# Tuning a minibinder against a halobacterial UspA domain

The starting design is a 67-residue minibinder that lies against a UspA domain-containing protein from Halobacteria, using a helix, a strand and a loop. The target sequence may be just one domain of that protein. Every structure and binding effect described here comes from computation, not from measurement.

Target: MTVLVAVKEAENSHNVLEAAETLARQFDDELEVLHVLSRDEFVNLEQTSVSETADAVDPNEVREIAASIASEIAEPVVDEFVATGAVGDAAGEIISLAKRRDARYIVIGVRKRSAVGKAVFGSTAQQVLTSVDRPTLAVPRVSETPE

Starting design: GELPEDVTVIPPGKLPEVELEPGEPKLVLPEDASPKRKKDFLDAVAFLRKLRKENPDFAFALYLLAN

Modelled complex:
């Protein structure tokens, strides 16, 4: 079985990945780490990339770039995992992959709101939570990198 | 079956507002969850309670909202 964890940025994914790894170990599940590149993020990477061909090429190459990002984020934090990349809407890609893997659990990071009142999830988290038919663990992201 | 006291059961299709704070887990399960998904949910609850006992500052929520 699979525990699917979605990650976006290295500096705030440590505790999310640790929670996902701990959950996967408890149930002897495979840990799968997903990074989703938005089309806007891919365009921004193109503007700073040394290779223009990455933007003009096969969608499989873009997914491989996203998978490399997932691997770079996860490798220093978790022991055994599978890295997967996708391009498009983050919520849609998380939901789609969870169905394809028949994931037992989904793990996502959420932004902690400080100061006052109840925090509400961002649009990606809300879409995932309302659309999936499997237990989803929401973990407040905590920055592990100094300023 | 019987549900742990700290599990919130909600009508299908409602999305609760959530506050995530250290030491206060949020556990939400719909009334019409399938037996398999309910089991997976409750298995994770049991484990996360153990983990939180050892790490009181660990904040999380576990949701099962759709069927």
């Amino acid at each position: 079985m699979t525990v699917l964890v979605a990650v976006k940025e290295a500096e705030n994914s440590h505790n999310v990945l640790e929670a996902a790894e701990t959950l996967a170990r408890q149930f002897d599940d495979e840990l799968e780490v997903l990074h989703v590149l938005s089309r806007d993020e891919f365009v921004n990477l193109e503007q700073t990339s040394v290779s223009e061909t990455a933007d003009a090429v096969d969608p499989n190459e873009v997914r491989e770039i996203a998978a490399s990002i997932a691997s770079e984020i996860a490798e220093p934090v978790v022991d055994e995992f599978v890295a997967t990349g996708a391009v498009g809407d983050a919520a849609g890609e998380i939901i789609s992959l969870a169905k394809r893997r028949d994931a037992r659990y989904i793990v996502i990071g959420v932004r902690k709101r400080s100061a006052v009142g109840k925090a509400v999830f961002g649009s990606t988290a809300q879409q995932v939570l309302t659309s999936v038919d499997r237990p989803t663990l929401a973990v407040p992201r905590v920055s592990e990198t100094p300023e | 079956g019987e549900l742990p006291e700290d599990v919130t059961v909600i009508p299908p299709g409602k999305l609760p507002e959530v506050e995530l704070e250290p030491g206060e887990p949020k556990l939400v399960l719909p009334e019409d969850a399938s037996p398999k998904r309910k089991k997976d949910f409750l298995d994770a609850v049991a484990f996360l309670r153990k983990l939180r006992k050892e790490n009181p500052d660990f904040a999380f929520a576990l949701y099962l909202l759709a069927n």

The binder's third strand pairs with the target's edge strand, with backbone hydrogen bonds from binder Ala61 to target Ala138 and from binder Tyr63 to target Thr136. The binder's helix covers the neighbouring surface, where its Phe47 rests against target Thr22, Leu23 and Gln26, and its Arg37 forms salt bridges with target Asp102 and Asp133. The binder loop from Leu15 to Leu20 reaches target Lys118, Phe121 and Gln126, among others.

Each design is compared with the parent sequence, meaning the best one so far.

## 1. A66Y

Binder Ala66, in the tail after the third strand, sits against target Ser131. Tyrosine here is predicted to diminish binding. It loses that contact and only grazes target Val132, Asp133 and Arg134, which suggests that there is no pocket for a ring. Ala66 stays.

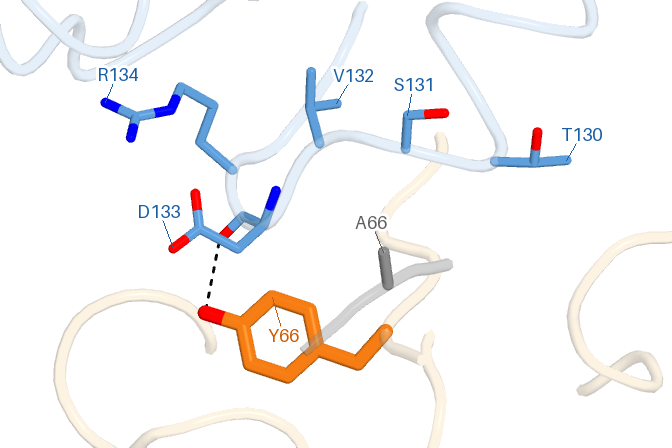
A66Y beside target Ser131 and Val132 to Arg134, with the old side chain in gray, the new one in orange and target residues in blue. In every panel, a dashed line is a polar contact in that particular model; the text counts only contacts that most of the models share.

## 2. D43I + F60L + Y63F

Asp43 in the binder's helix touches target Phe27. On the third strand, binder Phe60 meets target Leu137, and binder Tyr63 lies against target Phe121 and Leu129. Predicted binding is greatly reduced, and the design is dropped. The model cannot place this binder reliably, so there are no new contacts to interpret and no way to single out one substitution.

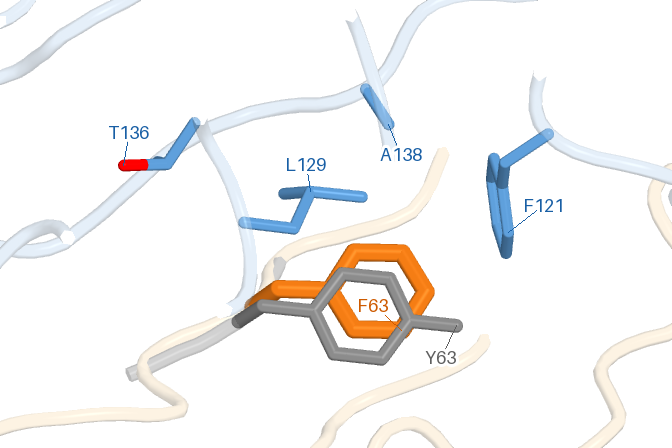
Y63F with target Phe121, Leu129, Thr136 and Ala138.

## 3. L64R

Leu64, on the binder's third strand, covers target Asp133, Arg134 and Pro135. Arginine is predicted to diminish binding sharply, so leucine is kept. Again no dependable arrangement emerges. A positive charge might seem to suit target Asp133, but it would also lie near target Arg134 and replace a nonpolar contact with the proline.

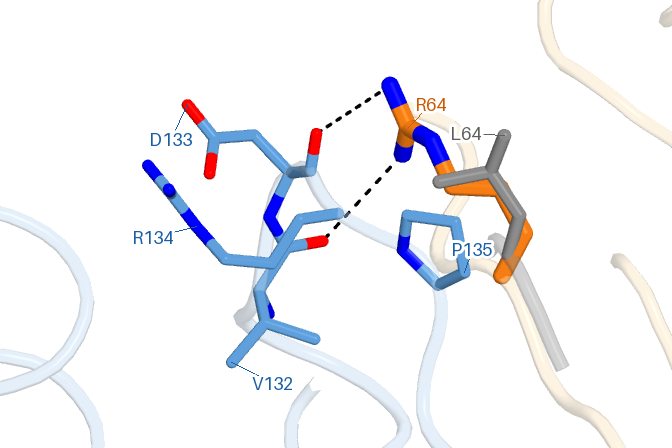
L64R next to target Val132, Asp133, Arg134 and Pro135.

## 4. P30K

Pro30, on the binder's second strand, makes no lasting contact with the target. With lysine, predicted binding is improved, and P30K enters the parent sequence. Lys30 also stays clear of the target, but binder Leu20 gains a backbone hydrogen bond to target Ala119, while binder Leu15 leaves target Gln126. The effect is probably indirect, perhaps because removing proline frees the backbone.

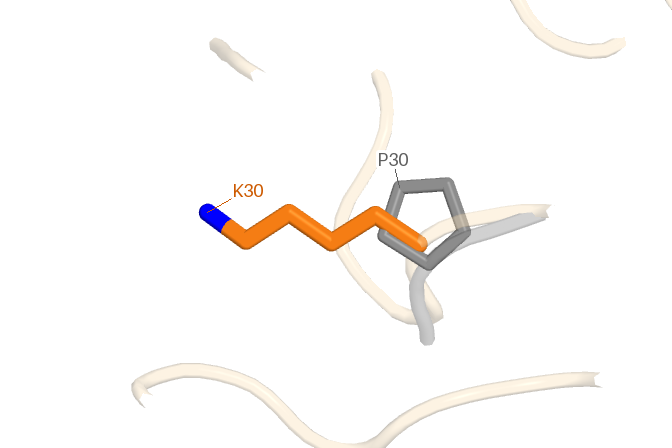
P30K, with no target residue near enough to be drawn.

## 5. F41L

From the binder's helix, Phe41 presses against target Pro135. This substitution is predicted to diminish binding severely and is discarded. Leu41 no longer holds the proline, the binder changes position, and its loop loses links to target Lys118 and Ala119. Aromatic rings stack well on proline, and the smaller leucine probably cannot fill the same space.

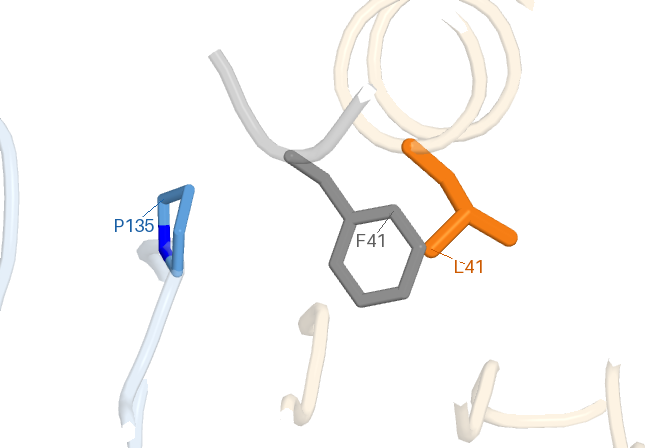
F41L and target Pro135.

## 6. N67Q

The binder's terminal residue, Asn67, only brushes target Asp133. Predicted binding is essentially unchanged, and the parent sequence stands. Gln67 makes the same glancing contact, as might be expected from a similar amide at a chain end.

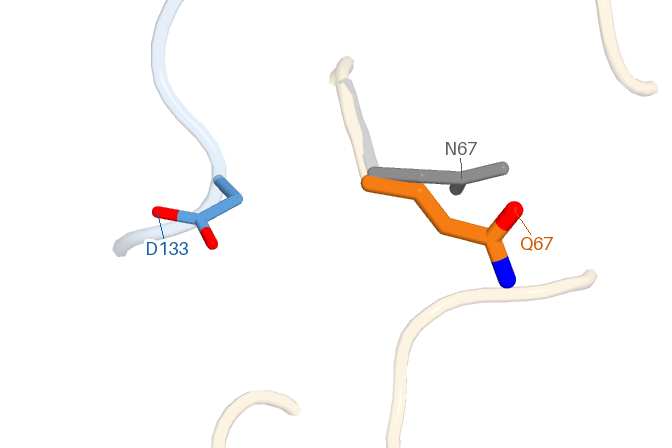
N67Q near target Asp133.

## 7. D43E + A59Q + A61E

Binder Asp43 touches target Phe27, while on the third strand binder Ala59 meets target Pro140 and binder Ala61 pairs with target Ala138. Together the substitutions are predicted to diminish binding greatly, and none is kept.

The binder moves. Its Glu43 leaves target Phe27, and its Gln59 merely skims target Ala19 and Val139. Binder Glu61 keeps the backbone bond and reaches target Pro140. Two long polar side chains may crowd the strand pairing, though the three effects cannot be separated.

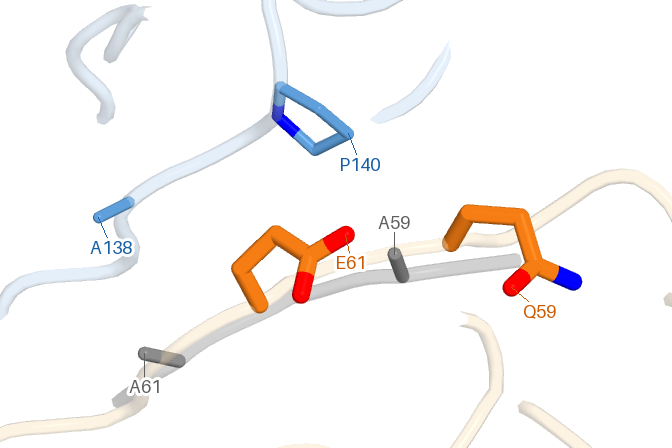
A61E and A59Q with target Ala138 and Pro140.

## 8. E17D + K26I + D40Y

Binder Glu17, in the loop, and Lys26, on the second strand, have no stable target partners. Binder Asp40, in the helix, contacts target Arg104, Tyr105 and Pro135, forming a salt bridge with the arginine and a backbone hydrogen bond to the tyrosine. Predicted binding is about the same, so the parent sequence is retained.

Binder Asp17 and Ile26 remain off the interface. Binder Tyr40 gives up the salt bridge but keeps the other contacts and adds target Met1, while binder Leu65 loses target Leu129. Gains and losses may simply cancel.

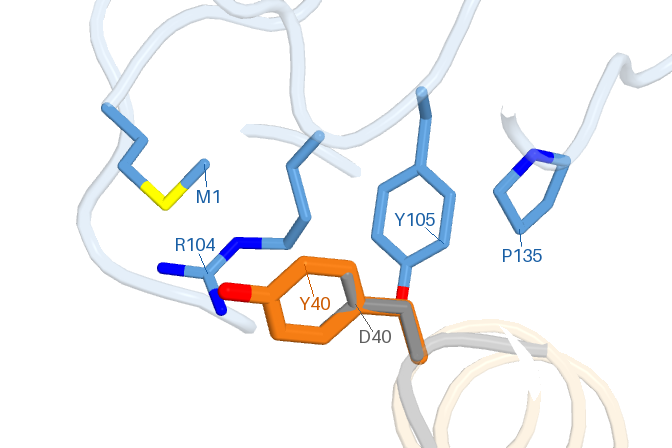
D40Y among target Met1, Arg104, Tyr105 and Pro135.

## 9. L62Y

Leu62, on the binder's third strand, nestles against target Pro135 and Leu137. A large reduction in predicted binding follows, and leucine stays. The binder is displaced, with Tyr62 now at target Pro140, and its helix loses contacts with target Leu137 and Thr22. The original nonpolar site is probably too tight for tyrosine.

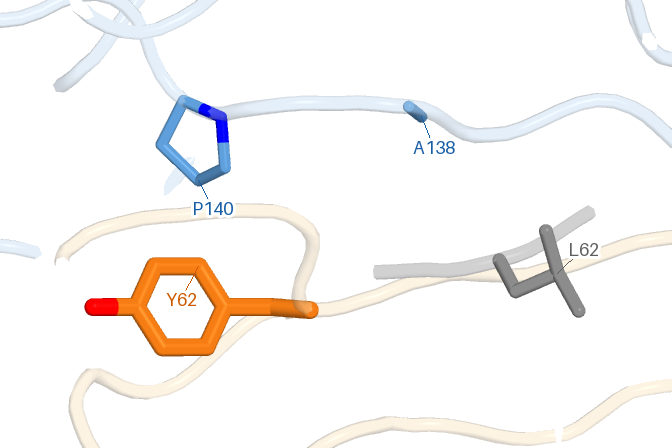
L62Y with target Ala138 and Pro140, the parent binder superimposed on the new model.

## 10. L65M

At the end of the third strand, binder Leu65 leans on target Leu129. Methionine leaves predicted binding practically unchanged and is not adopted. It touches target Leu129 and Thr130 only lightly, while binder Ala66 gains a backbone hydrogen bond to target Val132. This edge position seems to accept either nonpolar side chain.

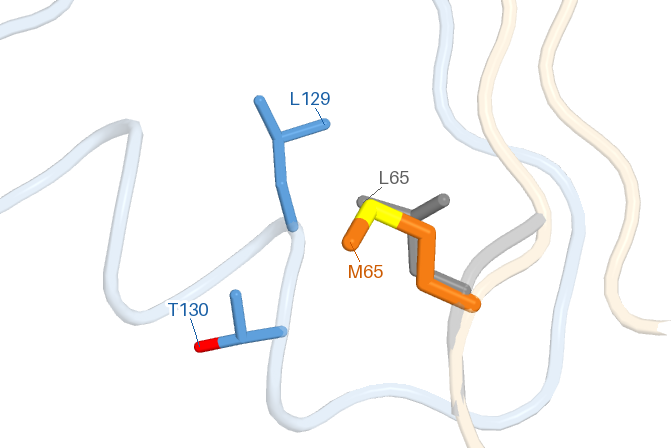
L65M beside target Leu129 and Thr130.

## 11. P25I + F47Y + R52K

Binder Phe47 rests on target Thr22, Leu23 and Gln26. Neither Pro25, on the binder's second strand, nor Arg52, in its helix, engages the target consistently. The combination is predicted to boost binding, and all three substitutions join the parent sequence.

Binder Tyr47 keeps the same neighbours, and Ile25 and Lys52 stay out of contact. Elsewhere, binder Val18 gains a backbone hydrogen bond to target Phe121, and binder Phe58 loses target Ala19. Tyrosine may suit this partly polar patch, or isoleucine may make a better strand than proline, but neither is tested alone.

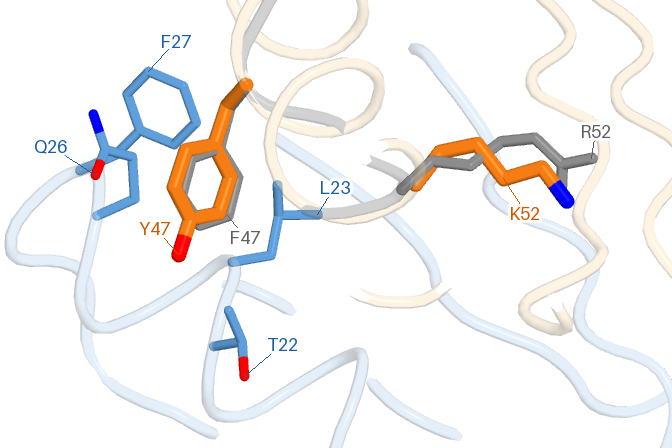
F47Y and R52K with target Thr22, Leu23, Gln26 and Phe27.

## 12. V9T + A61S + L64P

Val9, on the binder's first strand, is off the interface. Binder Ala61 pairs with target Ala138, and binder Leu64 covers target Asp133 to Pro135. Predicted binding is much reduced, and the set is rejected. The binder settles differently, with none of the three new residues holding the target. Proline lacks a backbone NH and fits poorly in strands, making it a plausible but unproven cause.

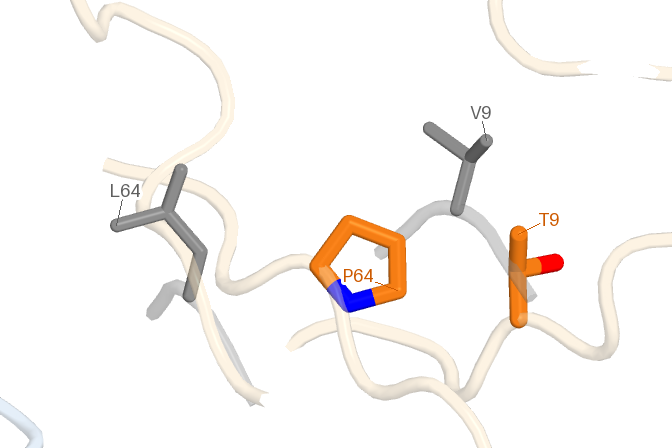
L64P and V9T, with the parent binder superimposed on the new model and no target residue near enough to be drawn.

## 13. A61V

Binder Ala61 meets the target through its backbone bond to Ala138. Valine is predicted to diminish binding, so alanine remains. Binder Val61 preserves the bond and adds contact with target Phe121, but binder Leu51 loses target Thr22. The branched side chain may nudge the helix away; an added nonpolar contact is no guarantee of a gain.

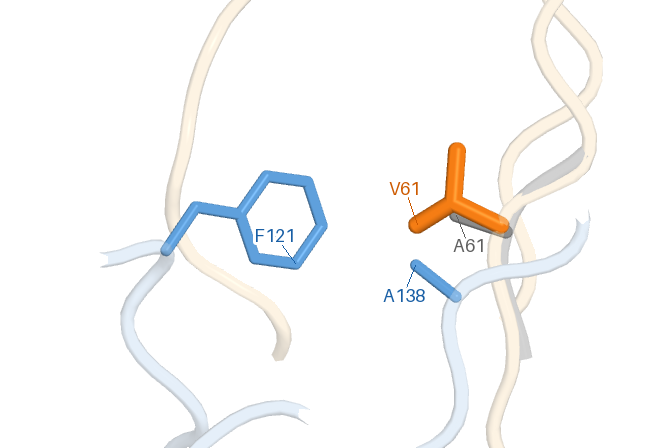
A61V with target Phe121 and Ala138.

## 14. L64K

Binder Leu64, lying over target Asp133, Arg134 and Pro135, now becomes lysine. Predicted binding is strongly reduced, and the parent sequence is kept. Lys64 retains all three neighbours and hydrogen bonds to the backbone of target Asp133, yet the binder's loop loses contacts with target Gly117 and Phe121. As with arginine, positive charge near target Arg134 may be the difficulty.

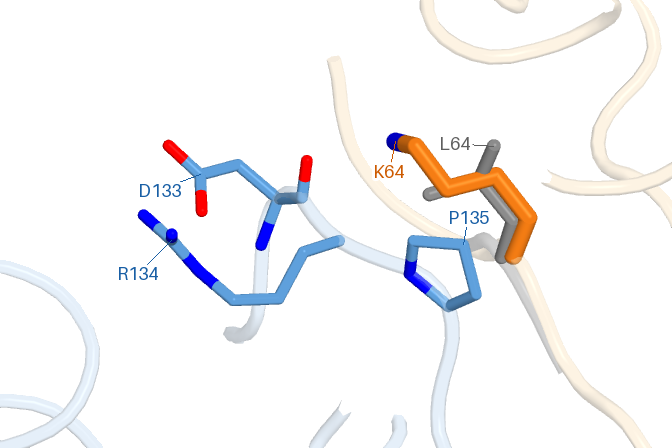
L64K against target Asp133, Arg134 and Pro135.

## 15. L64Q

Glutamine takes the place of binder Leu64 on the same stretch, target Asp133 to Pro135. It is predicted to diminish binding, though less than lysine, and is not kept. Binder Gln64 bonds to the backbone of target Asp133 and touches target Arg134, but loses target Pro135. Since glutamine is neutral, charge is unlikely to be the whole story: leucine's nonpolar fit probably matters too.

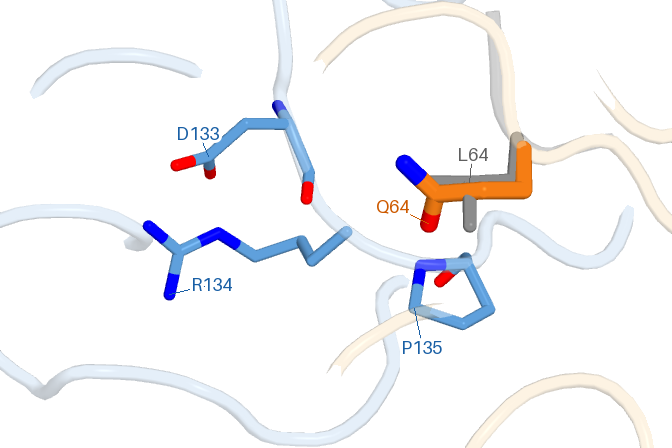
L64Q alongside target Asp133, Arg134 and Pro135.

## 16. L64R

Arginine again replaces binder Leu64 over target Asp133 to Pro135, this time in the updated parent sequence. Predicted binding is heavily reduced, and leucine stays. Binder Arg64 lies against target Arg134 and Pro135, while binder Arg37 loses its salt bridge to target Asp102 and its hold on target Asp133. Three arginines close together probably repel one another.

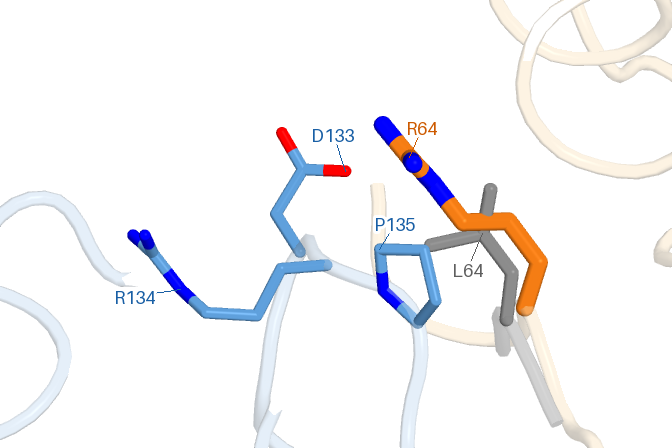
L64R with target Asp133, Arg134 and Pro135.

## 17. L20K + F60N + L65M

In the loop, binder Leu20 touches target Phe121 and Pro140 and forms a backbone bond with target Ala119. Binder Phe60 and Leu65 meet target Leu137 and Leu129, respectively. This design is predicted to diminish binding by a wide margin and is set aside.

The binder shifts, and its Lys20 disengages. Binder Asn60 only grazes target Val139, and binder Met65 skims target Arg134 to Thr136. Because L65M alone was tolerated in an earlier parent sequence, suspicion falls on the two exchanges of nonpolar for polar side chains.

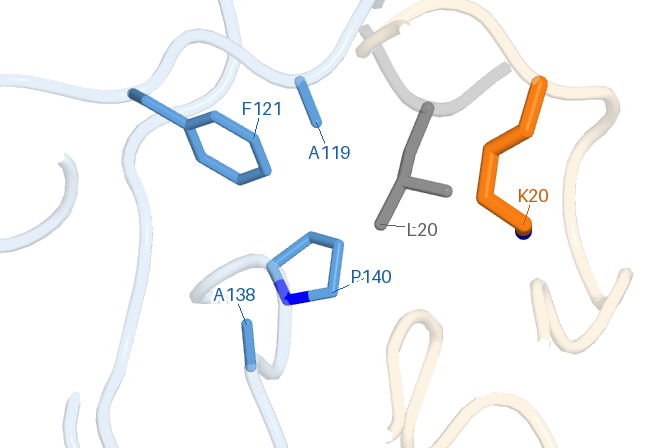
L20K with target Ala119, Phe121, Ala138 and Pro140.

## 18. L64Y

Tyrosine is substituted for binder Leu64 at target Asp133, Arg134 and Pro135. Predicted binding is reduced, leaving the parent sequence in place. Binder Tyr64 hydrogen bonds to target Asp133, and binder Lys30 gains a salt bridge with it, but both Tyr64 and binder Asp40 are now out of contact with target Pro135. As with glutamine, new polar bonds apparently fail to replace leucine's fit.

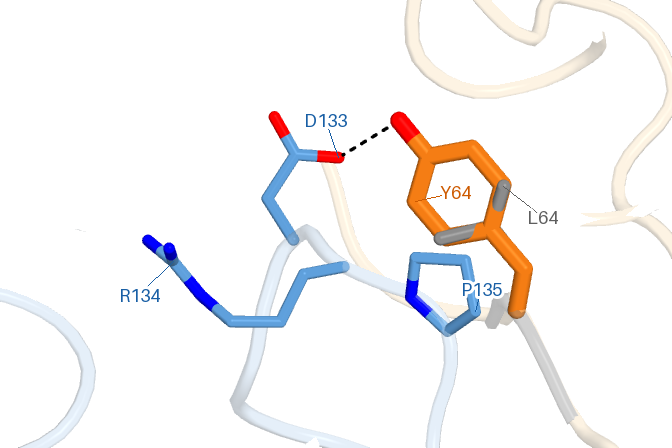
L64Y near target Asp133, Arg134 and Pro135.

## 19. K26I

Lys26, on the binder's second strand, has no persistent target contact. Isoleucine is predicted to boost binding and is carried forward.

The interface rearranges. Binder Ile26 lies against target Phe121 and forms a backbone hydrogen bond with target Ala138, so the second strand takes over the pairing from the third. The loop also resettles, with binder Leu15 bonding to target Gln126. Isoleucine favors strands and suits a phenylalanine neighbour, which may explain the gain. K26I made no such contacts in design 8, where it had two companion substitutions and the binder still had Pro25, so its effect seems to depend on context.

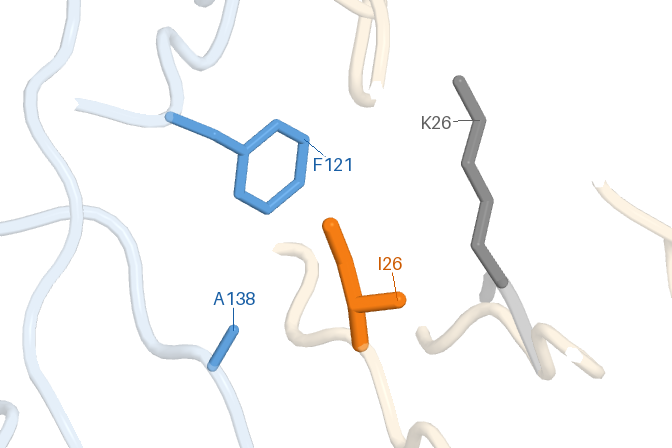
K26I with target Phe121 and Ala138, the parent binder superimposed on the new model.

## The resulting design

The best design overall is design 19, which carries P25I + K26I + P30K + F47Y + R52K. Its predicted binding is greatly improved over the start, and its interface is modelled with confidence.

Final design: GELPEDVTVIPPGKLPEVELEPGEIILVLKEDASPKRKKDFLDAVAYLRKLKKENPDFAFALYLLAN

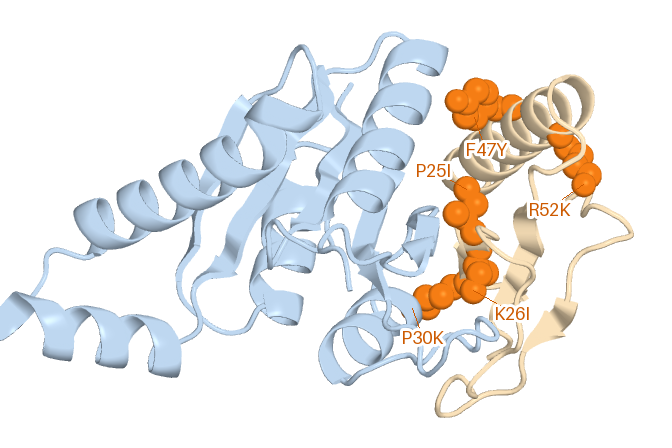
The whole final complex, with the target in pale blue, the binder in pale orange and the side chains that differ from the start as orange spheres.

## What this target wants from a binder

The predictions favor a strand that pairs with the backbone of target Thr136 and Ala138 and has nonpolar side chains on both faces. In the final model, binder Ile26 and Val28 make those bonds and cover target Phe121 and Leu129. Binder Ile25 and Leu27 meet target Leu137, and binder Leu29 meets target Arg134 and Pro135.

In the binder's helix, they favor an aromatic Phe41 on target Pro135, and an aromatic residue at position 47, where tyrosine hydrogen bonds to target Thr22. Binder Arg37 supplies a salt bridge to target Asp102. In the binder's loop, nonpolar Leu15, Val18 and Leu20 spread over target Phe121, Leu129 and Pro140, supported by backbone bonds and a salt bridge from binder Glu17 to target Arg113.

The predictions disfavor extra positive charge near target Arg134, polar replacements for nonpolar contacts, and added bulk at binder positions 61, 62 and 66. Those lessons, like the preference for binder Leu64, come from models in which the third strand does the pairing, so they are best read as guidance about the target surface, whichever binder residues end up facing it.